Q: The target is a BON domain-containing protein: MRYEIRVEGHLSETLAKAFPELSRVEMSGQTVLYGPVVDEAHLYGLLARCQSLGLRVVEMRRLPE

The starting antibody Fv is: VH: QVQLVQSGAEVKKPGASVKVSCKASGYTFTDYDINWMRQAPGQGLEWMGWIDTYSGNTKYADKFQGRVTFTLDTSISTAYMELSRLRSDDTAVYYCARQVSPIYGFDYWGQGTLVTVSS VL: DVVMTQSPLSLPVTLGQPASISCRSSQSLSDNKGTSFLHWYLQKPGQSPQLLIYKASERASGVPDRFSGSGSGTDFTLKISRVEAEDVGVYYCMQNFGGLPTFGQGTKLEIK

The two are predicted to dock like this:
């Protein structure tokens, strides 16, 4: 499965390293994290990681394979 | 089969507004964003902006900020582009194109709508 | 804005011969994993543009394998291994790194 998780603001290099499995790009003052997600538990773990790091998730979208 | 069908050609005078429609079929409309481009006669492609079909959020290219508005009617799977205060250099073919997310290219395009602005 | 520069702007080709189109960006288009936000379109005469290649090297659905894309960072190439009559038109590269798409000027491919 592939997903896009958009968070508000810019991720520091330190915070970005918390998502080593994902690609990232800055777009319009937001950070887009995207890439392969092995299952739903992995997805929920990514969202929980965002929350624990104080990141505001703006949007999540399933991507085509 | 995915299709984007645009409204017909328009002839406008300087200072008027034009509203171009883009009706989608063959897919779930709110799963893909809509981008708008234009192409002046004999010229290249120019991006005008996009609209998120789920949230309604928009981004406009700086050149068009304040003159262009994107809207949706999701009940009929249709996006609209309205360009105001038209000038002769707004004469172009206007395209809608879908995009699965801002990190992808534009996989399907409408057939284009010629807008002619002449006095 | 990211400036996209195509070369050549006019490309006459003999049927059955290879063709190559260059696209250069004013800044890197690569994300942290090396994926390039560079896409190629073909606009056939009298038609709307169609996606050929996305993310520098991925062939869009239904695109023949004689089309290939390569490159990274700032330098990108579209190749056609054997040009066919249906390949006539204008080729555009586009970047969307950072969410503000810009296009190259176009390369007109025609049969000589």
């Amino acid at each position: 499965m592939r997903y896009e998780i958009r968070v508000e603001g810019h991720l520091s290099e330190t915070l970005a390293k918390a998502f080593p499995e994902l690609s990232r790009v800055e777009m319009s003052g937001q950070t887009v994290l995207y890439g392969p997600v092995v299952d739903e538990a992995h997805l929920y773990g990514l969202l929980a990681r965002c929350q624990s790091l104080g990141l505001r998730v703006v949007e999540m979208r399933r991507l085509p394979e | 089969q995915v299709q984007l069908v645009q409204s017909g050609a328009e002839v406008k005078k300087p200072g008027a507004s034009v509203k171009v429609s883009c009706k989608a079929s063959g897919y779930t409309f709110t799963d893909y964003d809509i981008n708008w481009m234009r192409q002046a006669p004999g010229q290249g492609l120019e991006w005008m902006g996009w609209i998120d079909t789920y949230s309604g959020n928009t981004k406009y290219a700086d050149k068009f900020q304040g003159r262009v508005t994107f809207t949706l009617d999701t009940s009929i799977s249709t996006a609209y582009m309205e360009l105001s205060r038209l000038r002769s250099d707004d004469t172009a073919v206007y395209y809608c194109a879908r995009q699965v997310s801002p990190i992808y290219g534009f996989d399907y395009w409408g057939q284009g709508t010629l807008v002619t602005v002449s006095s | 804005d990211v400036v996209m520069t195509q070369s050549p702007l006019s490309l006459p080709v003999t049927l059955g011969q290879p063709a190559s189109i260059s696209c250069r960006s004013s800044q890197s288009l690569s994300d942290n994993k090396g994926t390039s936000f560079l896409h190629w379109y073909l606009q056939k005469p009298g038609q709307s543009p169609q996606l050929l290649i996305y993310k520098a090297s991925e062939r869009a659905s239904g695109v023949p394998d004689r089309f290939s894309g390569s490159g990274s960072g700032t330098d990108f190439t579209l190749k056609i291994s054997r040009v066919e009559a249906e390949d006539v038109g204008v080729y555009y590269c586009m970047q969307n790194f950072g969410g503000l798409p810009t296009f190259g000027q176009g390369t007109k491919l025609e049969i000589k």

A: All structures and binding outcomes discussed here come from computation, not measurement.

Q: Numbering each chain sequentially, with H: for heavy, L: for light and no prefix for the target, what do H:Y54F and L:D31E do?

A: Predicted affinity is about the same, so the starting design stays as the reference. The longer L:E31 keeps the hydrogen bond to Y34 and adds one to S23, while neither ring at H:54 steadily contacts the target.

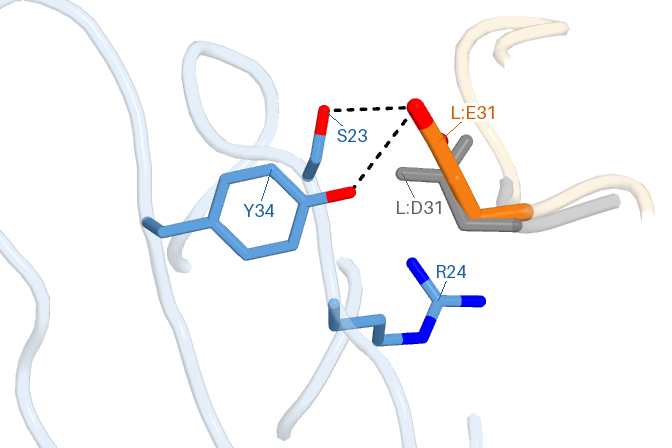
L:D31E beside S23, R24 and Y34, with the old side chain gray, the new one orange and target residues blue. In every panel, a dashed line is a polar contact in that particular model; the description keeps to bonds found in a majority of the models.

Q: What about H:N57R with H:I103P?

A: Predicted affinity is far lower. H:N57 has no stable contact, but H:I103 rests against M27 and Y34. Proline may alter that loop in this setting, though the modelled complex is too uncertain to tell.

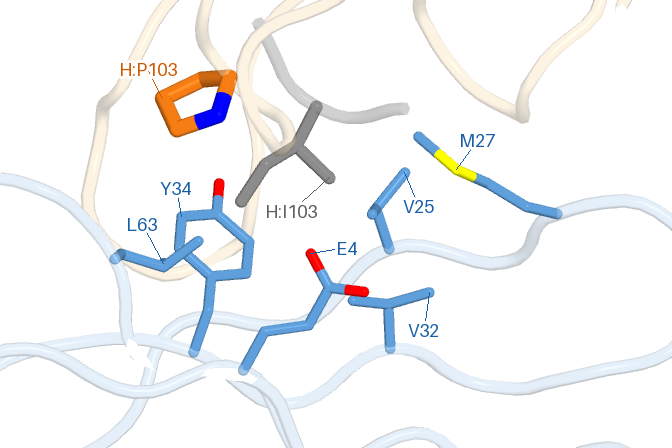
H:I103P overlaid on the reference pose, near V25, M27 and Y34.

Q: And L:N32L with L:G99M?

A: This variant has much lower predicted affinity and no reliable placement. L:N32 hydrogen-bonds to the backbone of L22 and R24, which a leucine side chain cannot do. Methionine also adds bulk where L:G99 grazes M27.

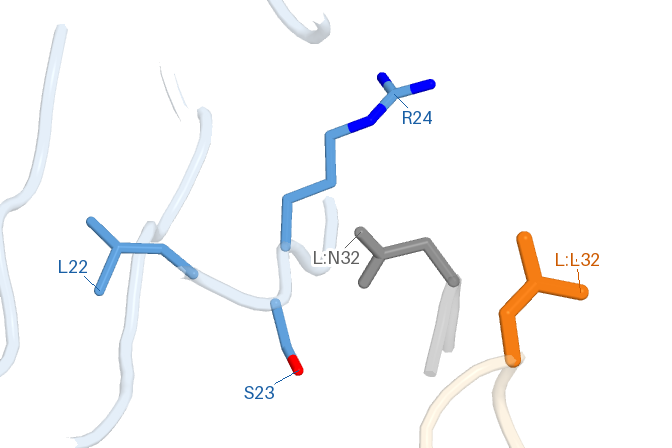
L:N32L beside L22, S23 and R24.

Q: How do H:I103F and L:K33G fare?

A: They give far lower predicted affinity, with the binding geometry unresolved. A rigid ring may not fit where H:I103 meets M27 and Y34. L:K33 bonds to the P20 backbone and lies against S23, and glycine removes its side chain.

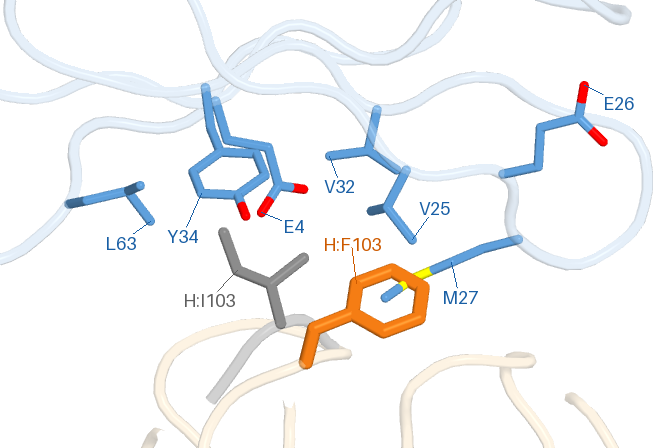
H:I103F superimposed on the reference pose, near M27, V32 and Y34.

Q: What if H:Y54F is paired with L:F37L?

A: Predicted affinity is higher, and both edits enter the reference. L:F37 lies against V25, M27 and Y34, whereas leucine only brushes V25 and Y34. H:F54 now meets E59, H:D33 and H:D52 gain salt bridges to R6, and the H:D31 backbone bonds to R61. The smaller leucine may let the heavy chain settle closer, but its effect is not isolated.

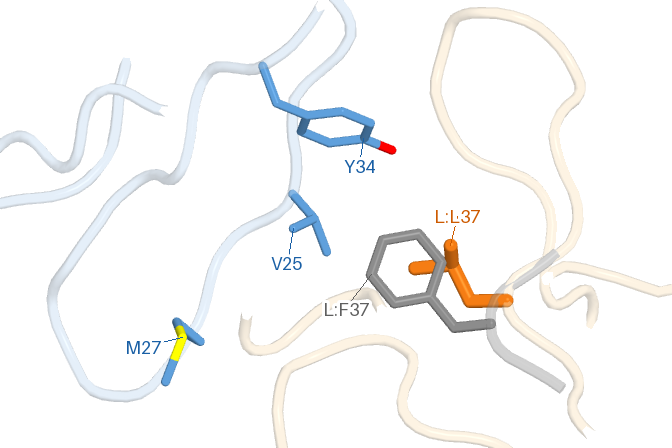
L:F37L beside V25, M27 and Y34.

Q: What comes of H:W50L with H:I103F?

A: Much lower affinity is predicted, without a dependable structure. H:W50 only skims R6, while H:I103 sits against V25 and Y34. Both variants containing H:I103F fare badly, suggesting crowding, although each carries another edit.

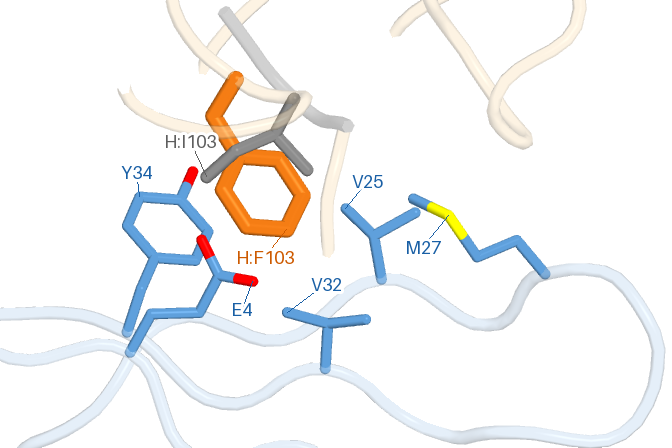
H:I103F among V25, M27, V32 and Y34.

Q: And H:D33L with H:S101V?

A: Predicted affinity falls far below the reference's. H:D33 forms salt bridges with R6 and R61, and H:S101 hydrogen-bonds to E4. The new arrangement is uncertain, but hydrophobic replacements would presumably deprive those charges of partners.

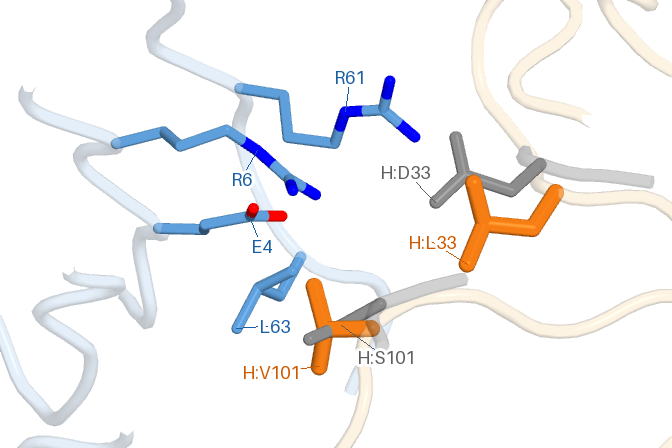
H:S101V and H:D33L with E4, R6, R61 and L63.

Q: How about H:D33Q and L:N32E?

A: The pair has far lower predicted affinity and no convincing fit. Glutamine is polar but lacks the charge that suits R6 and R61. Glutamate cannot donate hydrogen bonds as L:N32 can to the target backbone. Either loss could matter.

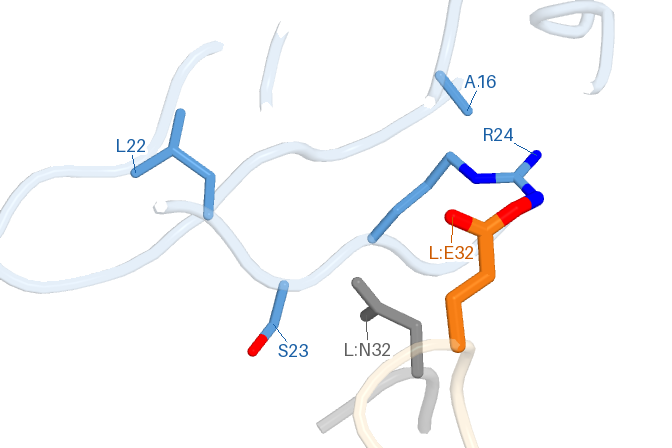
L:N32E near L22, S23 and R24.

Q: What do H:V100L and L:D31W do?

A: They leave predicted affinity much lower and the docking unclear. H:V100 touches P64 and bonds to R61 through its backbone, while L:D31 bonds to Y34. Larger side chains may overfill these sites.

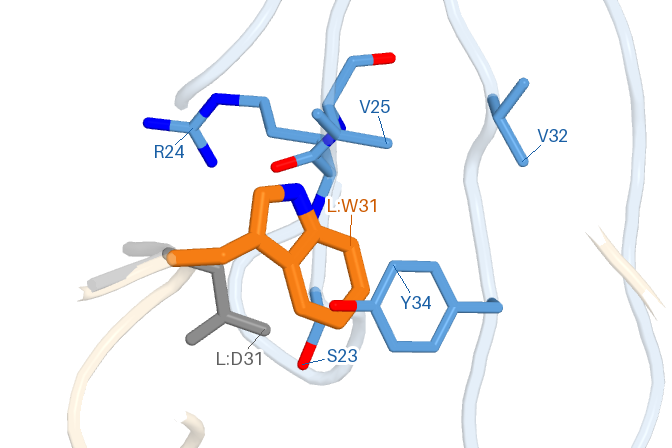
L:D31W laid onto the reference pose, near S23, V25 and Y34.

Q: And L:D31E with L:L100D?

A: This variant is higher in predicted affinity and becomes the reference. L:E31 trades the hydrogen bond to Y34 for one to S23, while still lying against Y34. H:W50 gains contact with S28, and H:V100 meets L63 and bonds through its backbone to R6. Neither residue at L:100 has a steady contact, so any contribution there is unexplained.

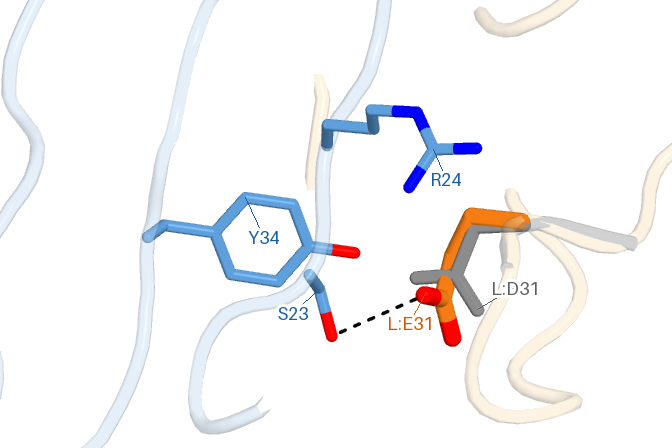
L:D31E with S23, R24 and Y34.

Q: What happens with H:N57R and L:K33H?

A: Predicted affinity moves higher, and both edits are kept. Where H:N57 only grazes Q30 and V58, the long, positive arginine forms a salt bridge with E8, bonds to the S28 backbone and rests on Q30. L:H33 retains the P20 backbone bond, adding a hydrogen bond to S23 and contact with L22. The earlier loss with H:N57R thus seems to depend on its partner edit or background.

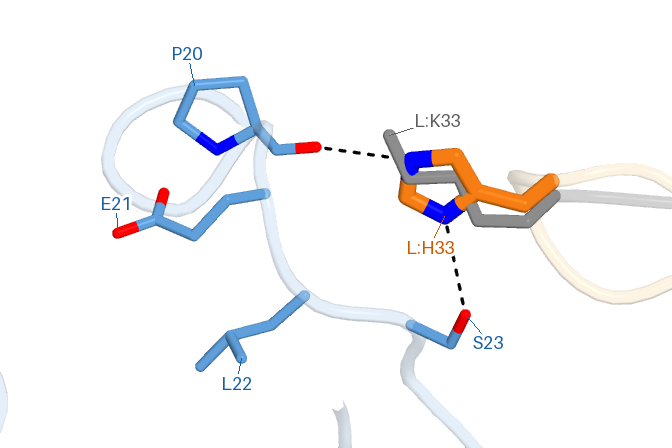
L:K33H beside P20, E21, L22 and S23.

Q: What about H:Y32W with L:N32W?

A: The prediction is far lower affinity, with no trustworthy structure. H:Y32 has only glancing contact with R61, whereas L:N32 fits against L22 through R24. Tryptophan there plausibly disrupts the backbone bonds.

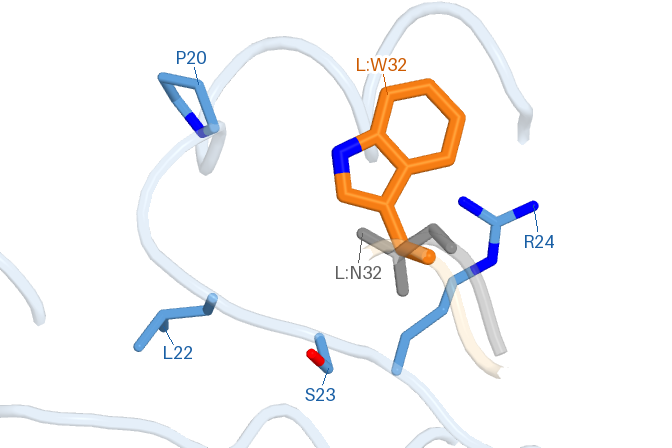
L:N32W near P20, L22, S23 and R24.

Q: And L:H33L with L:G98H?

A: Predicted affinity is much lower. L:L33 touches L22 and S23 but loses the hydrogen bonds to P20 and S23, a likely cost. Position L:98 has no stable contact before or after. The H:V100 bond to R6 and the L:L37 contact with V25 also disappear.

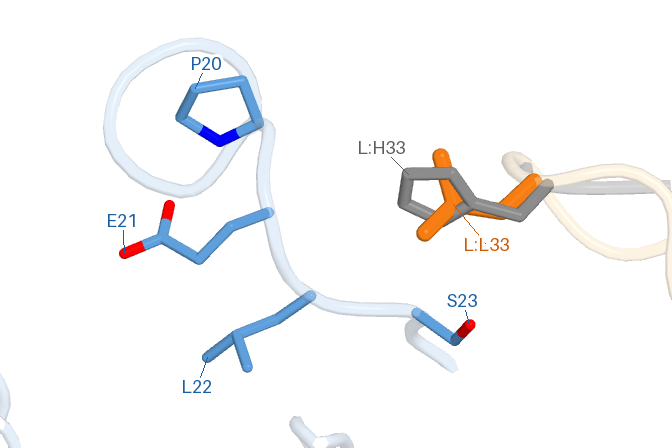
L:H33L beside P20, L22 and S23.

Q: How do H:V100A and L:F97G fare?

A: Far lower predicted affinity results, and the binder's position is uncertain. Both edits remove hydrophobic surface, which probably leaves gaps where H:V100 meets P64 and L:F97 covers V25.

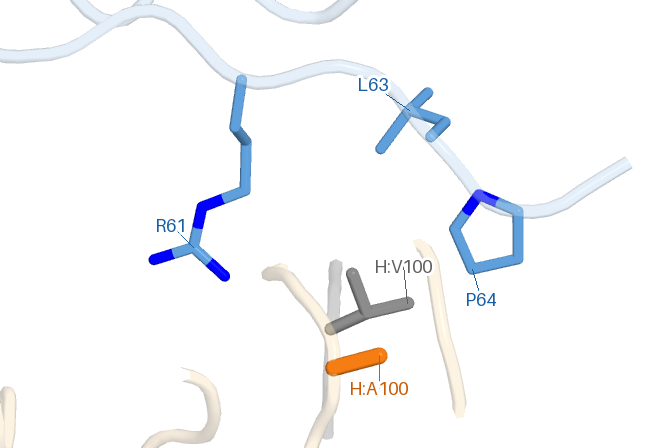
H:V100A with R61, L63 and P64.

Q: What of L:N32S with L:N96A?

A: Predicted affinity is lower. Serine, perhaps too short, loses the backbone bonds to L22 and R24 and merely brushes L22 and S23. Position L:96 skims V25 either way, but L:L37 and L:F97 lose their packing against it.

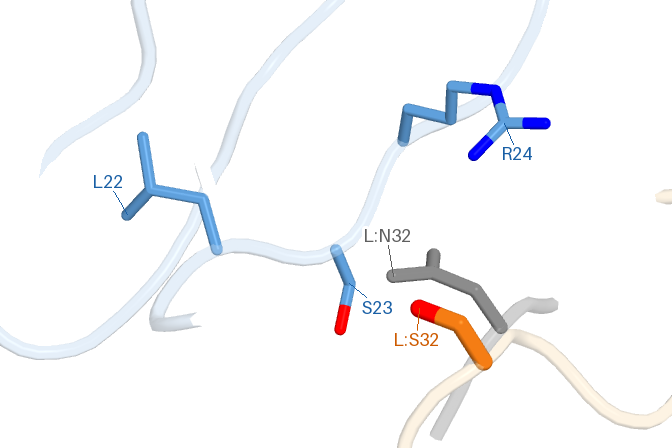
L:N32S beside L22, S23 and R24.

Q: And H:R57K with L:F97T?

A: These edits lower predicted affinity. Lysine keeps the charge and the Q30 contact but loses the bonds to E8 and S28, suggesting that arginine's reach and branched tip matter. Threonine hardly reaches V25, so the cost may be shared.

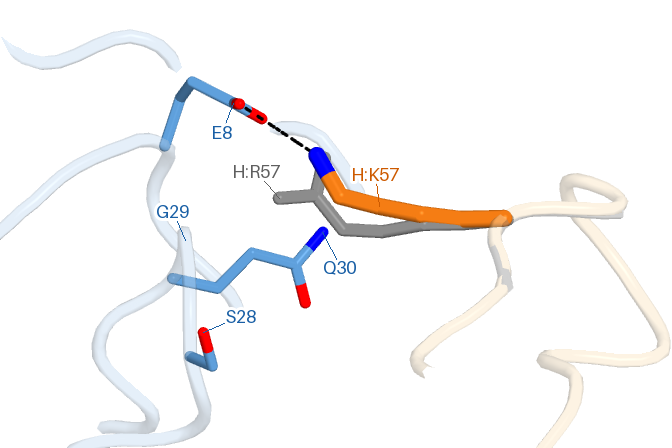
H:R57K near E8, S28 and Q30.

Q: What do H:I103P and L:G98H give?

A: Predicted affinity is higher, making this variant the reference. Proline keeps isoleucine's contact with Y34, and L:H98 finds no steady partner. H:S101 gains L63, while H:P102 loses M27 and H:V100 loses its R6 bond. These contacts do not clearly explain the gain, though proline may stiffen the loop usefully. Each edit also appears in a much poorer variant, so context seems important.

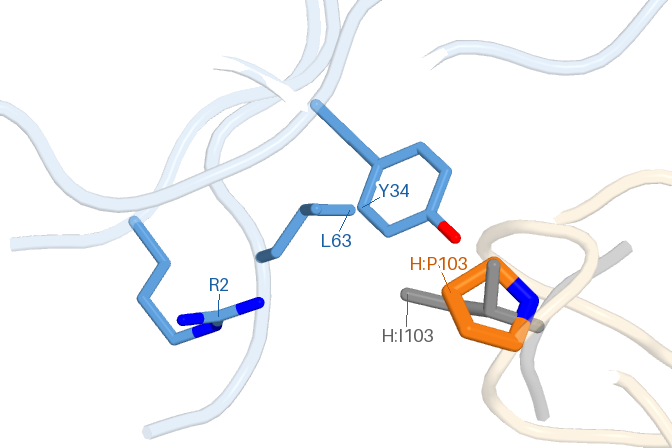
H:I103P with R2, Y34 and L63.

Q: Which design is best overall?

A: That latest reference, with far higher predicted affinity than the start and a confidently modelled interface. It carries H:Y54F, H:N57R, H:I103P, L:D31E, L:K33H, L:F37L, L:G98H and L:L100D.

Its sequence is: VH: QVQLVQSGAEVKKPGASVKVSCKASGYTFTDYDINWMRQAPGQGLEWMGWIDTFSGRTKYADKFQGRVTFTLDTSISTAYMELSRLRSDDTAVYYCARQVSPPYGFDYWGQGTLVTVSS VL: DVVMTQSPLSLPVTLGQPASISCRSSQSLSENHGTSLLHWYLQKPGQSPQLLIYKASERASGVPDRFSGSGSGTDFTLKISRVEAEDVGVYYCMQNFHGDPTFGQGTKLEIK

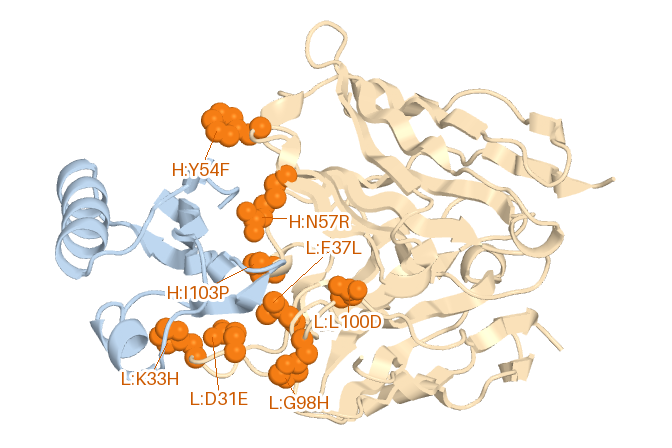
The whole final complex, with the target pale blue, the binder pale orange and side chains that differ from the start as orange spheres.

Q: What does this target want from a binder?

A: The predictions favor complementary charges across its strands: acids at H:33 and H:52 for R6 and R61, and arginine at H:57 for E8. They also favor a small hydroxyl at H:101 for E4, and hydrogen-bonding partners along P20 to R24, supplied by L:E31, L:N32 and L:H33.

Hydrophobic contacts appear to need the right size: H:V100 against L63 and P64, H:P103 against Y34 in this background, and L:F97 with the smaller L:L37 against V25.

The predictions disfavor neutralizing H:D33, replacing L:N32, swapping polar contacts for hydrophobic ones, shrinking L:F97, and placing bulky rings at H:103 or L:31. Because every variant pairs two edits, these preferences for single positions remain inferences.